Target, the protein component of ribonuclease P from Marispirochaeta: MRKSPTSLSRDERLRRRGDITSLFAAGKSVSGGALRLVYRSNGSDTSRLLVTLRRKFGTAVERNRARRLVKEAYRIQKSNIRSGYDIGFVVYQKSMSYTETAEAMLSLLKRAGLYEN

Starting nanobody (VHH), numbered sequentially along the chain: QVQLQESGGGLVQPGGSLTLSCAASGYTFSSYDNGWFRQAPGKENEGVAAILSDGSKTTYADSVKGRFTISRDNAKDTVYLRMNSLKPEDTAIYYCASLDIRDGDLIITEYWGQGTQVTVSS

Predicted starting complex, target first:
Amino acid sequence: MRKSPTSLSRDERLRRRGDITSLFAAGKSVSGGALRLVYRSNGSDTSRLLVTLRRKFGTAVERNRARRLVKEAYRIQKSNIRSGYDIGFVVYQKSMSYTETAEAMLSLLKRAGLYEN
Amino acid sequence: QVQLQESGGGLVQPGGSLTLSCAASGYTFSSYDNGWFRQAPGKENEGVAAILSDGSKTTYADSVKGRFTISRDNAKDTVYLRMNSLKPEDTAIYYCASLDIRDGDLIITEYWGQGTQVTVSS
């Protein structure tokens, strides 16, 4: 059994503080209530993902689950998402199912013009 | 109690200039990155400019590059947005925000001001 072609590598993770600040403070934003998408062109062929949460989101277990769900939904859809963007999701709603997370993400990606068929 | 207070907004003709100020209190301002954001009626909130806590890096939205300049004065706990060559599409409520980006799985703490109106109209 081989890994999915949608696996996230280290290069696909947005990690540097300056890059994160630039994304949030100079990027475009769309919100759906449960999830907020911020995005900014990064000038490369590779998109980078950040998943974060609102202040006082919940317990460590709840935070880890929320991040895992969003990362997994992104990973599965990755081949349909435009490359060359820094992309951030802020999770607001606790206790979403995978399906709810994936639907919220898809809606935001379409509104942002980042989703390709 | 964290407070961010914007000032300097107003009505200006196209091609004009304004400088916005944001005074911070109730926290260690020099430890936070800062940004300016704007929201026009019926539109989503968008980032305009960012500056790191030590002032070492600035970033701008493409729509304002070359026209707007962000700066900060950590001795005065204040961040500024100098806006030149203003256009009608710059009309919005402008918000100052402070960002605390934590290590690891990155919880972003955001503090926001109440906003100041900028109107660019002939």

The site combines a helical stretch of the target, Arg17 to Ala26, with strands carrying Val30, Arg36 and Leu50 to Leu53. Arginines surround its hydrophobic side chains. The nanobody meets it with all three CDRs and part of the framework. All structures and binding effects here are computed, not measured, and may be mistaken.

## Trial 1

The replacements are T59Y and T109E. In the binder, Thr59 of CDR2 hydrogen-bonds to and rests against the target's Ser22, while Thr109 of CDR3 lies against the target's Arg55.

The variant is predicted to bind worse, and no reliable complex emerges. Tyrosine may be too large for the spot beside Ser22, but either change could be responsible. The starting design remains the parent sequence.

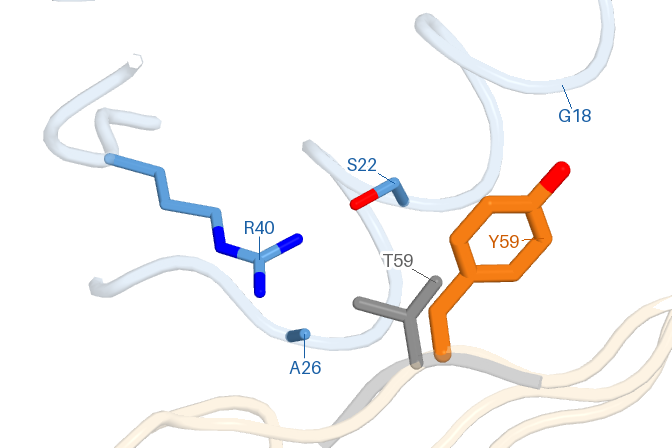
T59Y near target Gly18, Ser22, Ala26 and Arg40, with the old side chain gray, the new one orange and target residues blue. These views use one predicted model apiece and draw its polar contacts as dashes; some don't hold up in repeat predictions, and the text doesn't count them.

## Trial 2

This trial combines D33Q, I101S and D105Y. The binder's Asp33 forms a salt bridge with target Arg17 and a hydrogen bond with Thr21. Its Ile101 covers target Ile20 and Thr21, and its Asp105 pairs with target Arg67.

Computed binding goes down sharply, leaving the placement uncertain. Removing negative charges and a hydrophobic contact together plausibly costs too much on this basic surface.

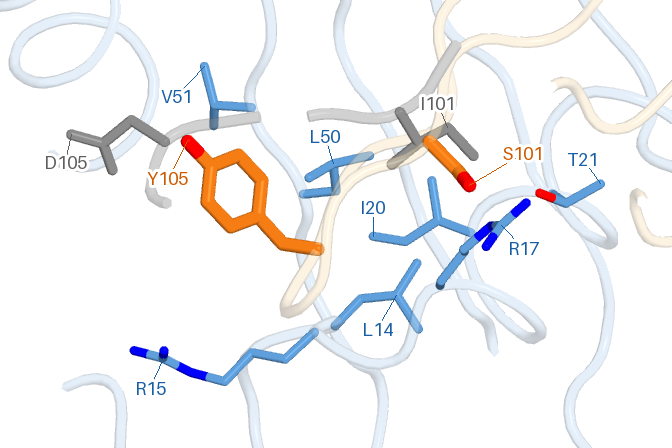
D105Y and I101S, overlaid on the parent's pose, near target Arg17, Ile20, Thr21 and Leu50.

## Trial 3

Next come L52D, T59N and L106F. Binder Leu52 sits against target Gly18 and Thr21, and Thr59 bonds to Ser22. Binder Leu106 touches target Leu50 and makes a backbone hydrogen bond to Thr52.

Predicted affinity is much lower, with no trustworthy pose. Aspartate may put a charge where leucine shielded the helix, and phenylalanine may crowd the strand, though the effects cannot be separated.

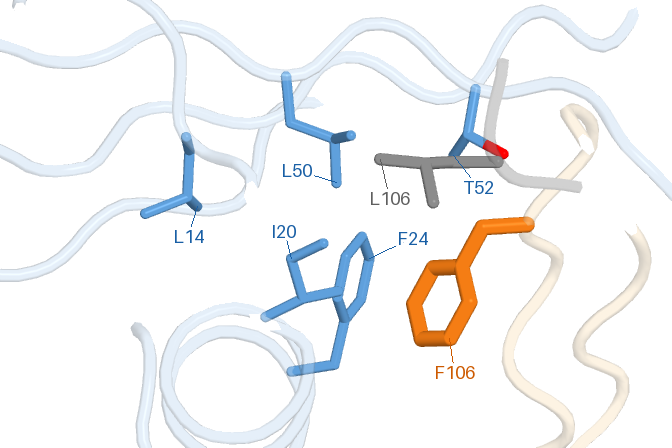
L106F beside target Leu14, Ile20, Phe24, Leu50 and Thr52.

## Trial 4

R102E reverses a charge in CDR3. The binder's Arg102 has no persistent contact with the target.

The replacement is expected to enhance affinity greatly, and this variant becomes the parent sequence. Glu102 makes no lasting contact either. Elsewhere, the backbone of binder Ser31 bonds to target Arg17, Ala50 reaches target Thr21 and Ile108 reaches target Ile20, while the Ser53 bond to Arg17 and the Ile101 contact with Thr21 drop out. The likeliest explanation is electrostatic: an arginine-rich target should favor a more negative partner even without direct contact. A change in loop shape could also contribute.

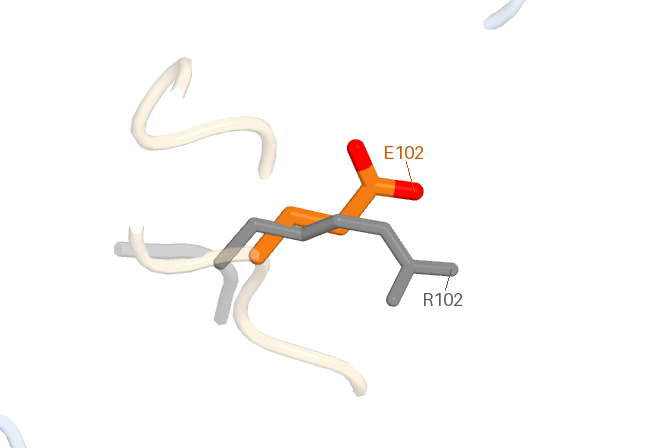
R102E, with no target residue close enough to be drawn.

## Trial 5

D105G, L106G and E110D all fall in CDR3. Binder Asp105 now pairs with target Arg63 and Arg67, Leu106 contacts target Leu50 and Thr52, and Glu110 forms a salt bridge with target Arg36.

This combination is predicted to bind much worse and yields no dependable complex. The shorter Asp110 may fail to reach Arg36, or the glycines may loosen the loop in this sequence. The parent sequence is kept.

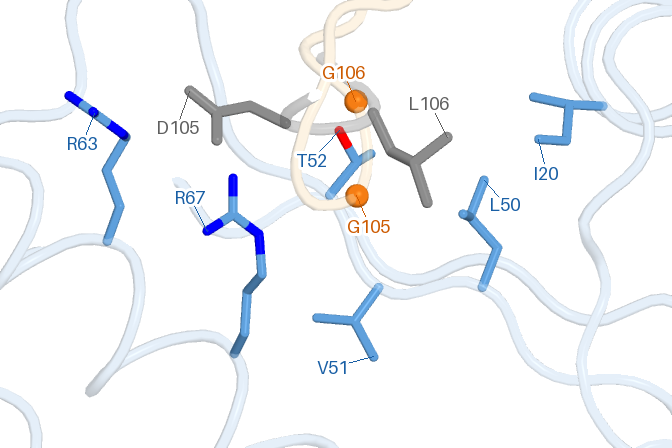
L106G and D105G near target Leu50, Val51, Thr52, Arg63 and Arg67.

## Trial 6

Here the replacements are I107E, T109Y and E110D. Binder Ile107 only grazes target Thr52, Leu53, Arg63 and Arg67. Thr109 lies against target Arg55, and Glu110 pairs with Arg36.

Computed binding falls steeply, and the binder's position is unresolved. E110D is shared with trial 5, which suggests, without proving, that the reach of glutamate matters. Added negative charge is evidently no guarantee of a gain.

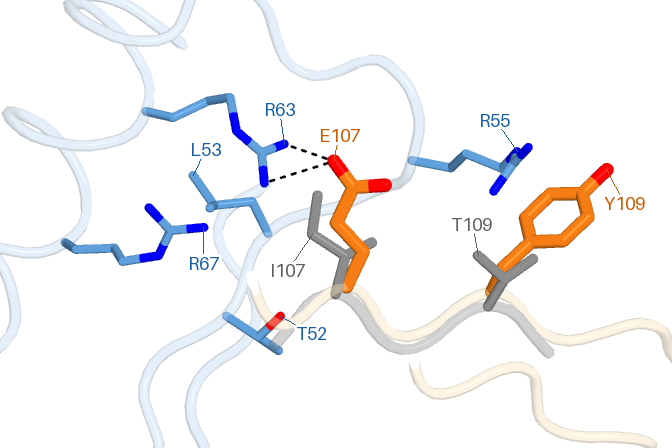
I107E and T109Y near target Thr52, Leu53, Arg55, Arg63 and Arg67.

## Trial 7

L99M, D105E and L106S are made together. The binder's Leu99 rests on target Thr21, Asp105 pairs with Arg63 and Arg67, and Leu106 touches target Leu50 and Thr52.

The set is expected to reduce affinity substantially. Although the first two changes are conservative, no convincing pose results, so there are no new contacts to explain the loss.

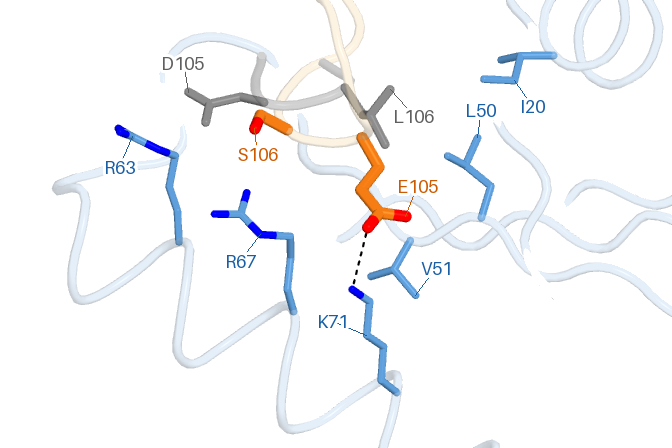
L106S and D105E near target Ile20, Leu50, Arg63, Arg67 and Lys71.

## Trial 8

I108F enlarges a hydrophobic side chain in CDR3. Binder Ile108 nestles among target Ile20, Phe24 and Thr52, with a backbone hydrogen bond to Thr52.

Predicted affinity is far lower. Phe108 still touches Phe24 and pairs its backbone with target Leu53, but gives up Ile20 and Thr52. The binder also loses the Ser31 bond to Arg17 and the Ala50 contact with Thr21. The ring probably fits this space less well than branched isoleucine and shifts the binder.

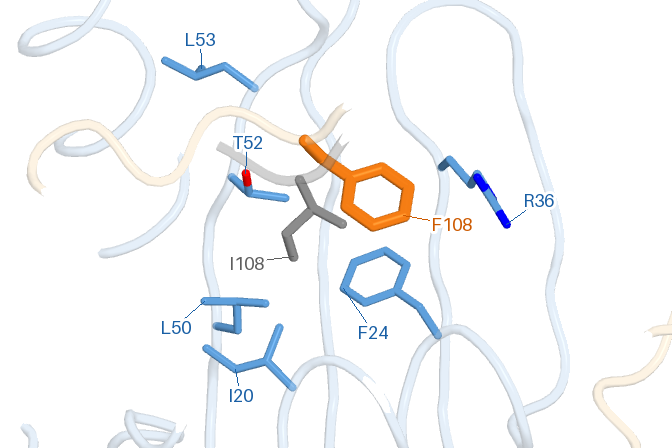
I108F among target Ile20, Phe24, Arg36, Leu50, Thr52 and Leu53.

## Trial 9

L106N is tested alone, replacing the binder leucine that contacts target Leu50 and bonds through its backbone to Thr52.

Computed binding goes down by a wide margin. Asn106 hydrogen-bonds to the backbone of target Val51, touches Thr52 and pairs its backbone with Leu53, but leaves Leu50. Binder Ile108 loses its Ile20 contact and Thr52 bond, and Ala50 loses Thr21. With these neighbors in the loop, the new polar contacts seem not to repay the disturbed packing.

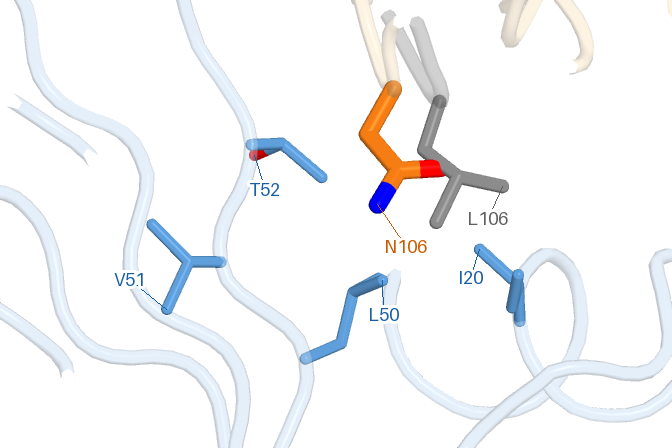
L106N beside target Ile20, Leu50, Val51 and Thr52.

## Trial 10

This trial pairs S53D with L106N. Binder Ser53 is at the edge of contact with target Arg17, and Leu106 again starts against target Leu50 and Thr52.

The pair is predicted to bind far worse than the parent sequence, without a credible pose. An acid near Arg17 is chemically reasonable, but it does not rescue L106N.

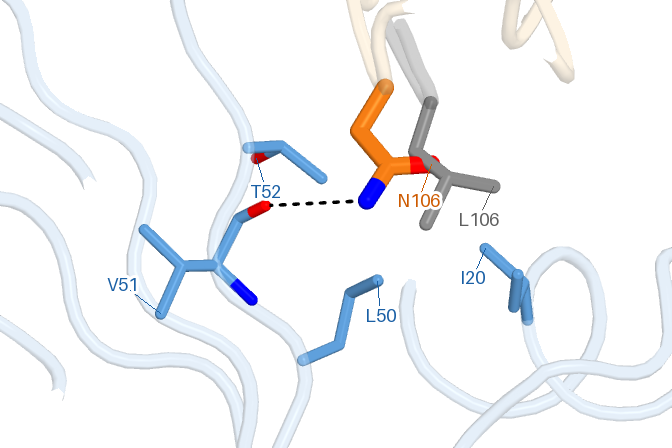
L106N with target Ile20, Leu50, Val51 and Thr52.

## Trial 11

The replacements are G35K, T59G and I101F. Binder Gly35 just brushes target Ala25, Thr59 bonds to Ser22 and touches Ala26, and Ile101 covers target Ile20.

Predicted affinity drops heavily, and the complex is poorly defined. Lysine brings bulk and positive charge close to the helix, glycine removes the hydroxyl that bonded to Ser22, and phenylalanine needs more room. Any of these could contribute.

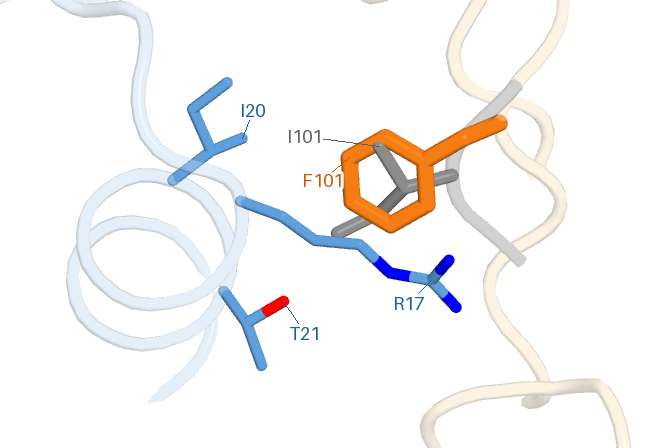
I101F near target Arg17, Ile20 and Thr21.

## Trial 12

D105G, L106N and I107S change consecutive CDR3 residues. Binder Asp105 pairs with target Arg63 and Arg67, Leu106 contacts Leu50 and Thr52, and Ile107 only skims the surface nearby.

Computed binding goes up, making this the new parent sequence. The backbones of Gly105 and Asn106 bond to target Thr52, Asn106 also engages Arg67, and Ser107 lightly touches Thr52. Binder Ile101 regains target Thr21, and Glu44 meets Ser29.

L106N was unfavorable alone, so its context matters. Smaller neighbors may let the loop settle along the strand, with backbone bonds making up for the lost salt bridges and Leu50 contact.

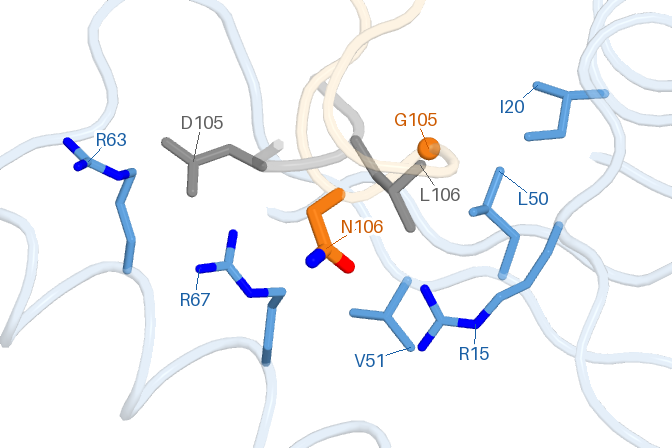
L106N and D105G near target Arg15, Leu50, Val51, Arg63 and Arg67.

## Trial 13

D33N and S53W both lie near target Arg17. Binder Asp33 holds that arginine in a salt bridge and bonds to Thr21, while Ser53 hardly touches it.

Together they are expected to reduce affinity markedly. Asn33 has only glancing contact with Arg17 and Thr21, and Trp53 scarcely engages Arg17. The binder gains backbone bonds to target Ser29 and Thr52 and a contact with Phe24, but loses backbone bonds to Arg17 and Ala25. Losing the charge at 33 is a likely cause, although tryptophan may share the blame.

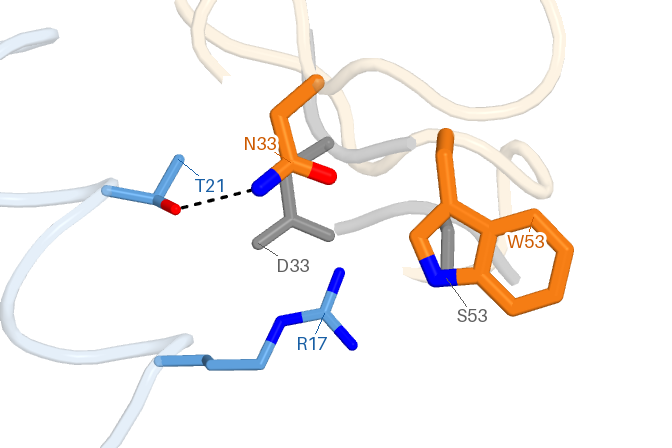
D33N and S53W beside target Arg17 and Thr21.

## Trial 14

This trial makes D33E, I101H and Y111R. Binder Asp33 engages target Arg17 and Thr21, Ile101 covers Ile20 and Thr21, and Tyr111 grazes Arg55.

The variant is predicted to bind much worse, with no settled pose. Glutamate keeps the charge but may be too long, histidine is more polar than isoleucine, and Arg111 in the binder could be repelled by the target's Arg55.

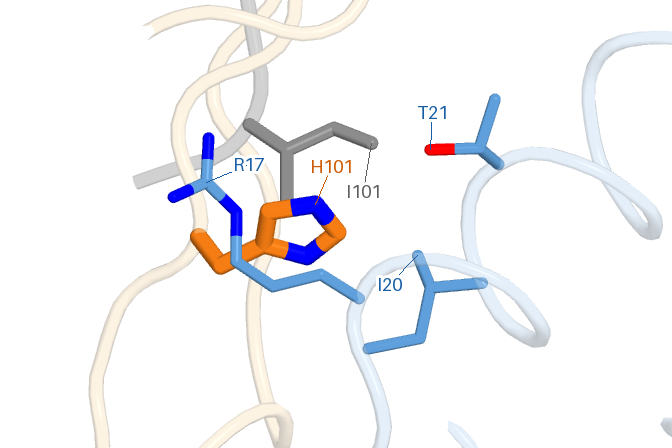
I101H near target Arg17, Ile20 and Thr21.

## Trial 15

S53P accompanies I108D. Binder Ser53 barely reaches target Arg17, whereas Ile108 presses against Phe24 and Thr52 and bonds to Thr52 through its backbone.

Computed binding is far lower, and the placement is unreliable. Burying aspartate against Phe24 would be costly, which fits the sensitivity of position 108 in trial 8. Proline could also distort CDR2.

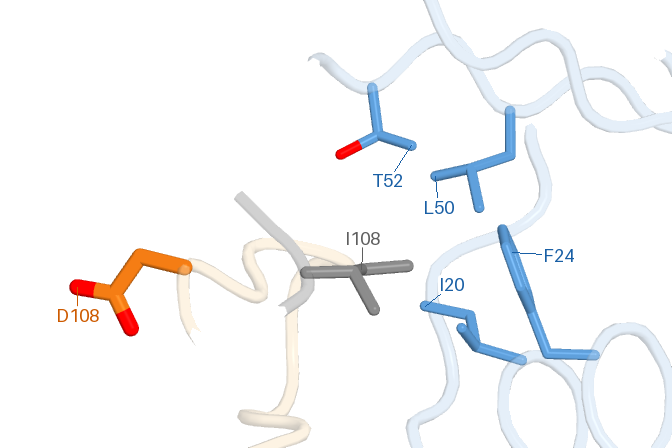
I108D, overlaid on the parent's pose, near target Ile20, Phe24, Leu50 and Thr52.

## Trial 16

A50G and N106G each remove a side chain. Binder Ala50 touches target Thr21 and Ala25, while Asn106 lies against Arg67 and makes backbone bonds to it and Thr52.

Predicted affinity is higher, and both replacements enter the parent sequence. Gly50 retains only slight contact with Ala25. Gly106 keeps the bonds to Thr52 and Arg67 and pairs with the backbone of target Leu53, as Ile108 now does too. Ser107 gains a backbone bond to Thr52.

Glycine may let CDR3 lie closer to the strand, though A50G could contribute. Trial 5 also had glycines at 105 and 106, so the surrounding sequence appears decisive: that variant had Ala50, Ile107 and Asp110.

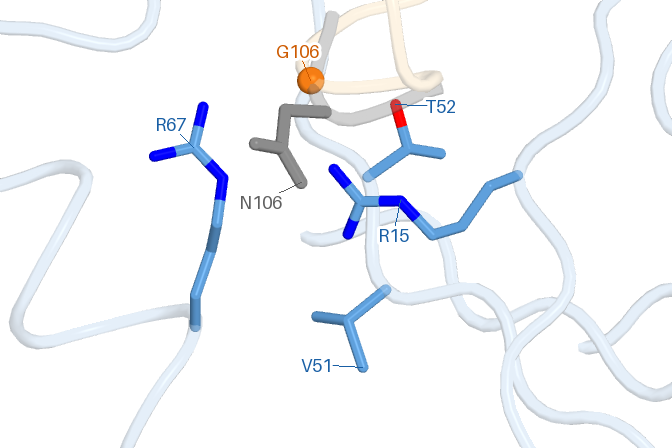
N106G near target Arg15, Val51, Thr52 and Arg67.

## Trial 17

The replacements are Y32P, D33N and L99F. Binder Tyr32 brushes target Arg17, Asp33 engages Arg17 and Thr21, and Leu99 rests on Thr21.

Computed binding goes down strongly. Pro32 has no lasting contact, Asn33 merely touches Thr21, and Phe99 contacts target Phe24 instead. New bonds to target Arg55 and Tyr92 appear, but those from binder Ala49 to Ala25, Ser53 to Arg17 and Thr59 to Ser22 vanish. The grip on the helix seems to weaken, plausibly in part through the lost salt bridge.

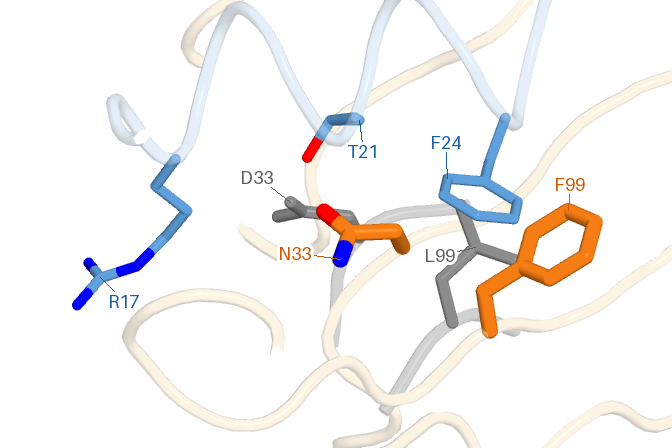
D33N and L99F near target Arg17, Thr21 and Phe24.

## What the predictions favor

The best design comes from trial 16 and carries A50G, R102E, D105G, L106G and I107S. Its interface is modelled with confidence, and it is predicted to bind far better than the start.

Final sequence: QVQLQESGGGLVQPGGSLTLSCAASGYTFSSYDNGWFRQAPGKENEGVAGILSDGSKTTYADSVKGRFTISRDNAKDTVYLRMNSLKPEDTAIYYCASLDIEDGGGSITEYWGQGTQVTVSS

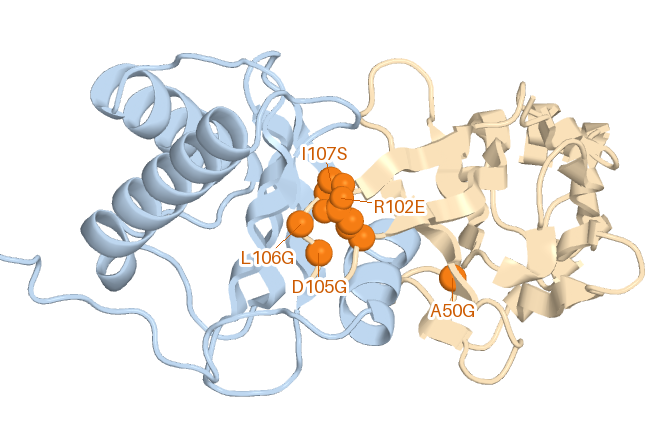
The final complex, with the target pale blue, the binder pale orange and side chains that differ from the start as orange spheres.

On the target's helix, the predictions favor a short acid at binder position 33 for Arg17 and Thr21, a small hydroxyl side chain at 59 for Ser22, and aliphatic residues at 52, 99 and 101 over Ile20 and Thr21. These positions were only changed in combinations, so each preference is tentative. In the framework, Phe37 covers target Phe24 and Ala25, Glu44 pairs with target Arg111, and the backbone of residues 47 to 49 bonds to Ala25 and Gly27, though no trial tests them.

Along the target's strand, the favored arrangement is a compact Gly-Gly-Ser at binder positions 105 to 107, offering backbone bonds to target Thr52, Leu53 and Arg67. It is followed by Ile108 against Phe24 and Glu110 reaching Arg36. Glutamate is preferred to arginine at 102, probably because the target is so basic.

The changes to avoid are an aromatic ring at 108 and probably a charge there, loss of Asp33, shortening of Glu110, and a swap of Leu106 for asparagine while its original neighbors remain.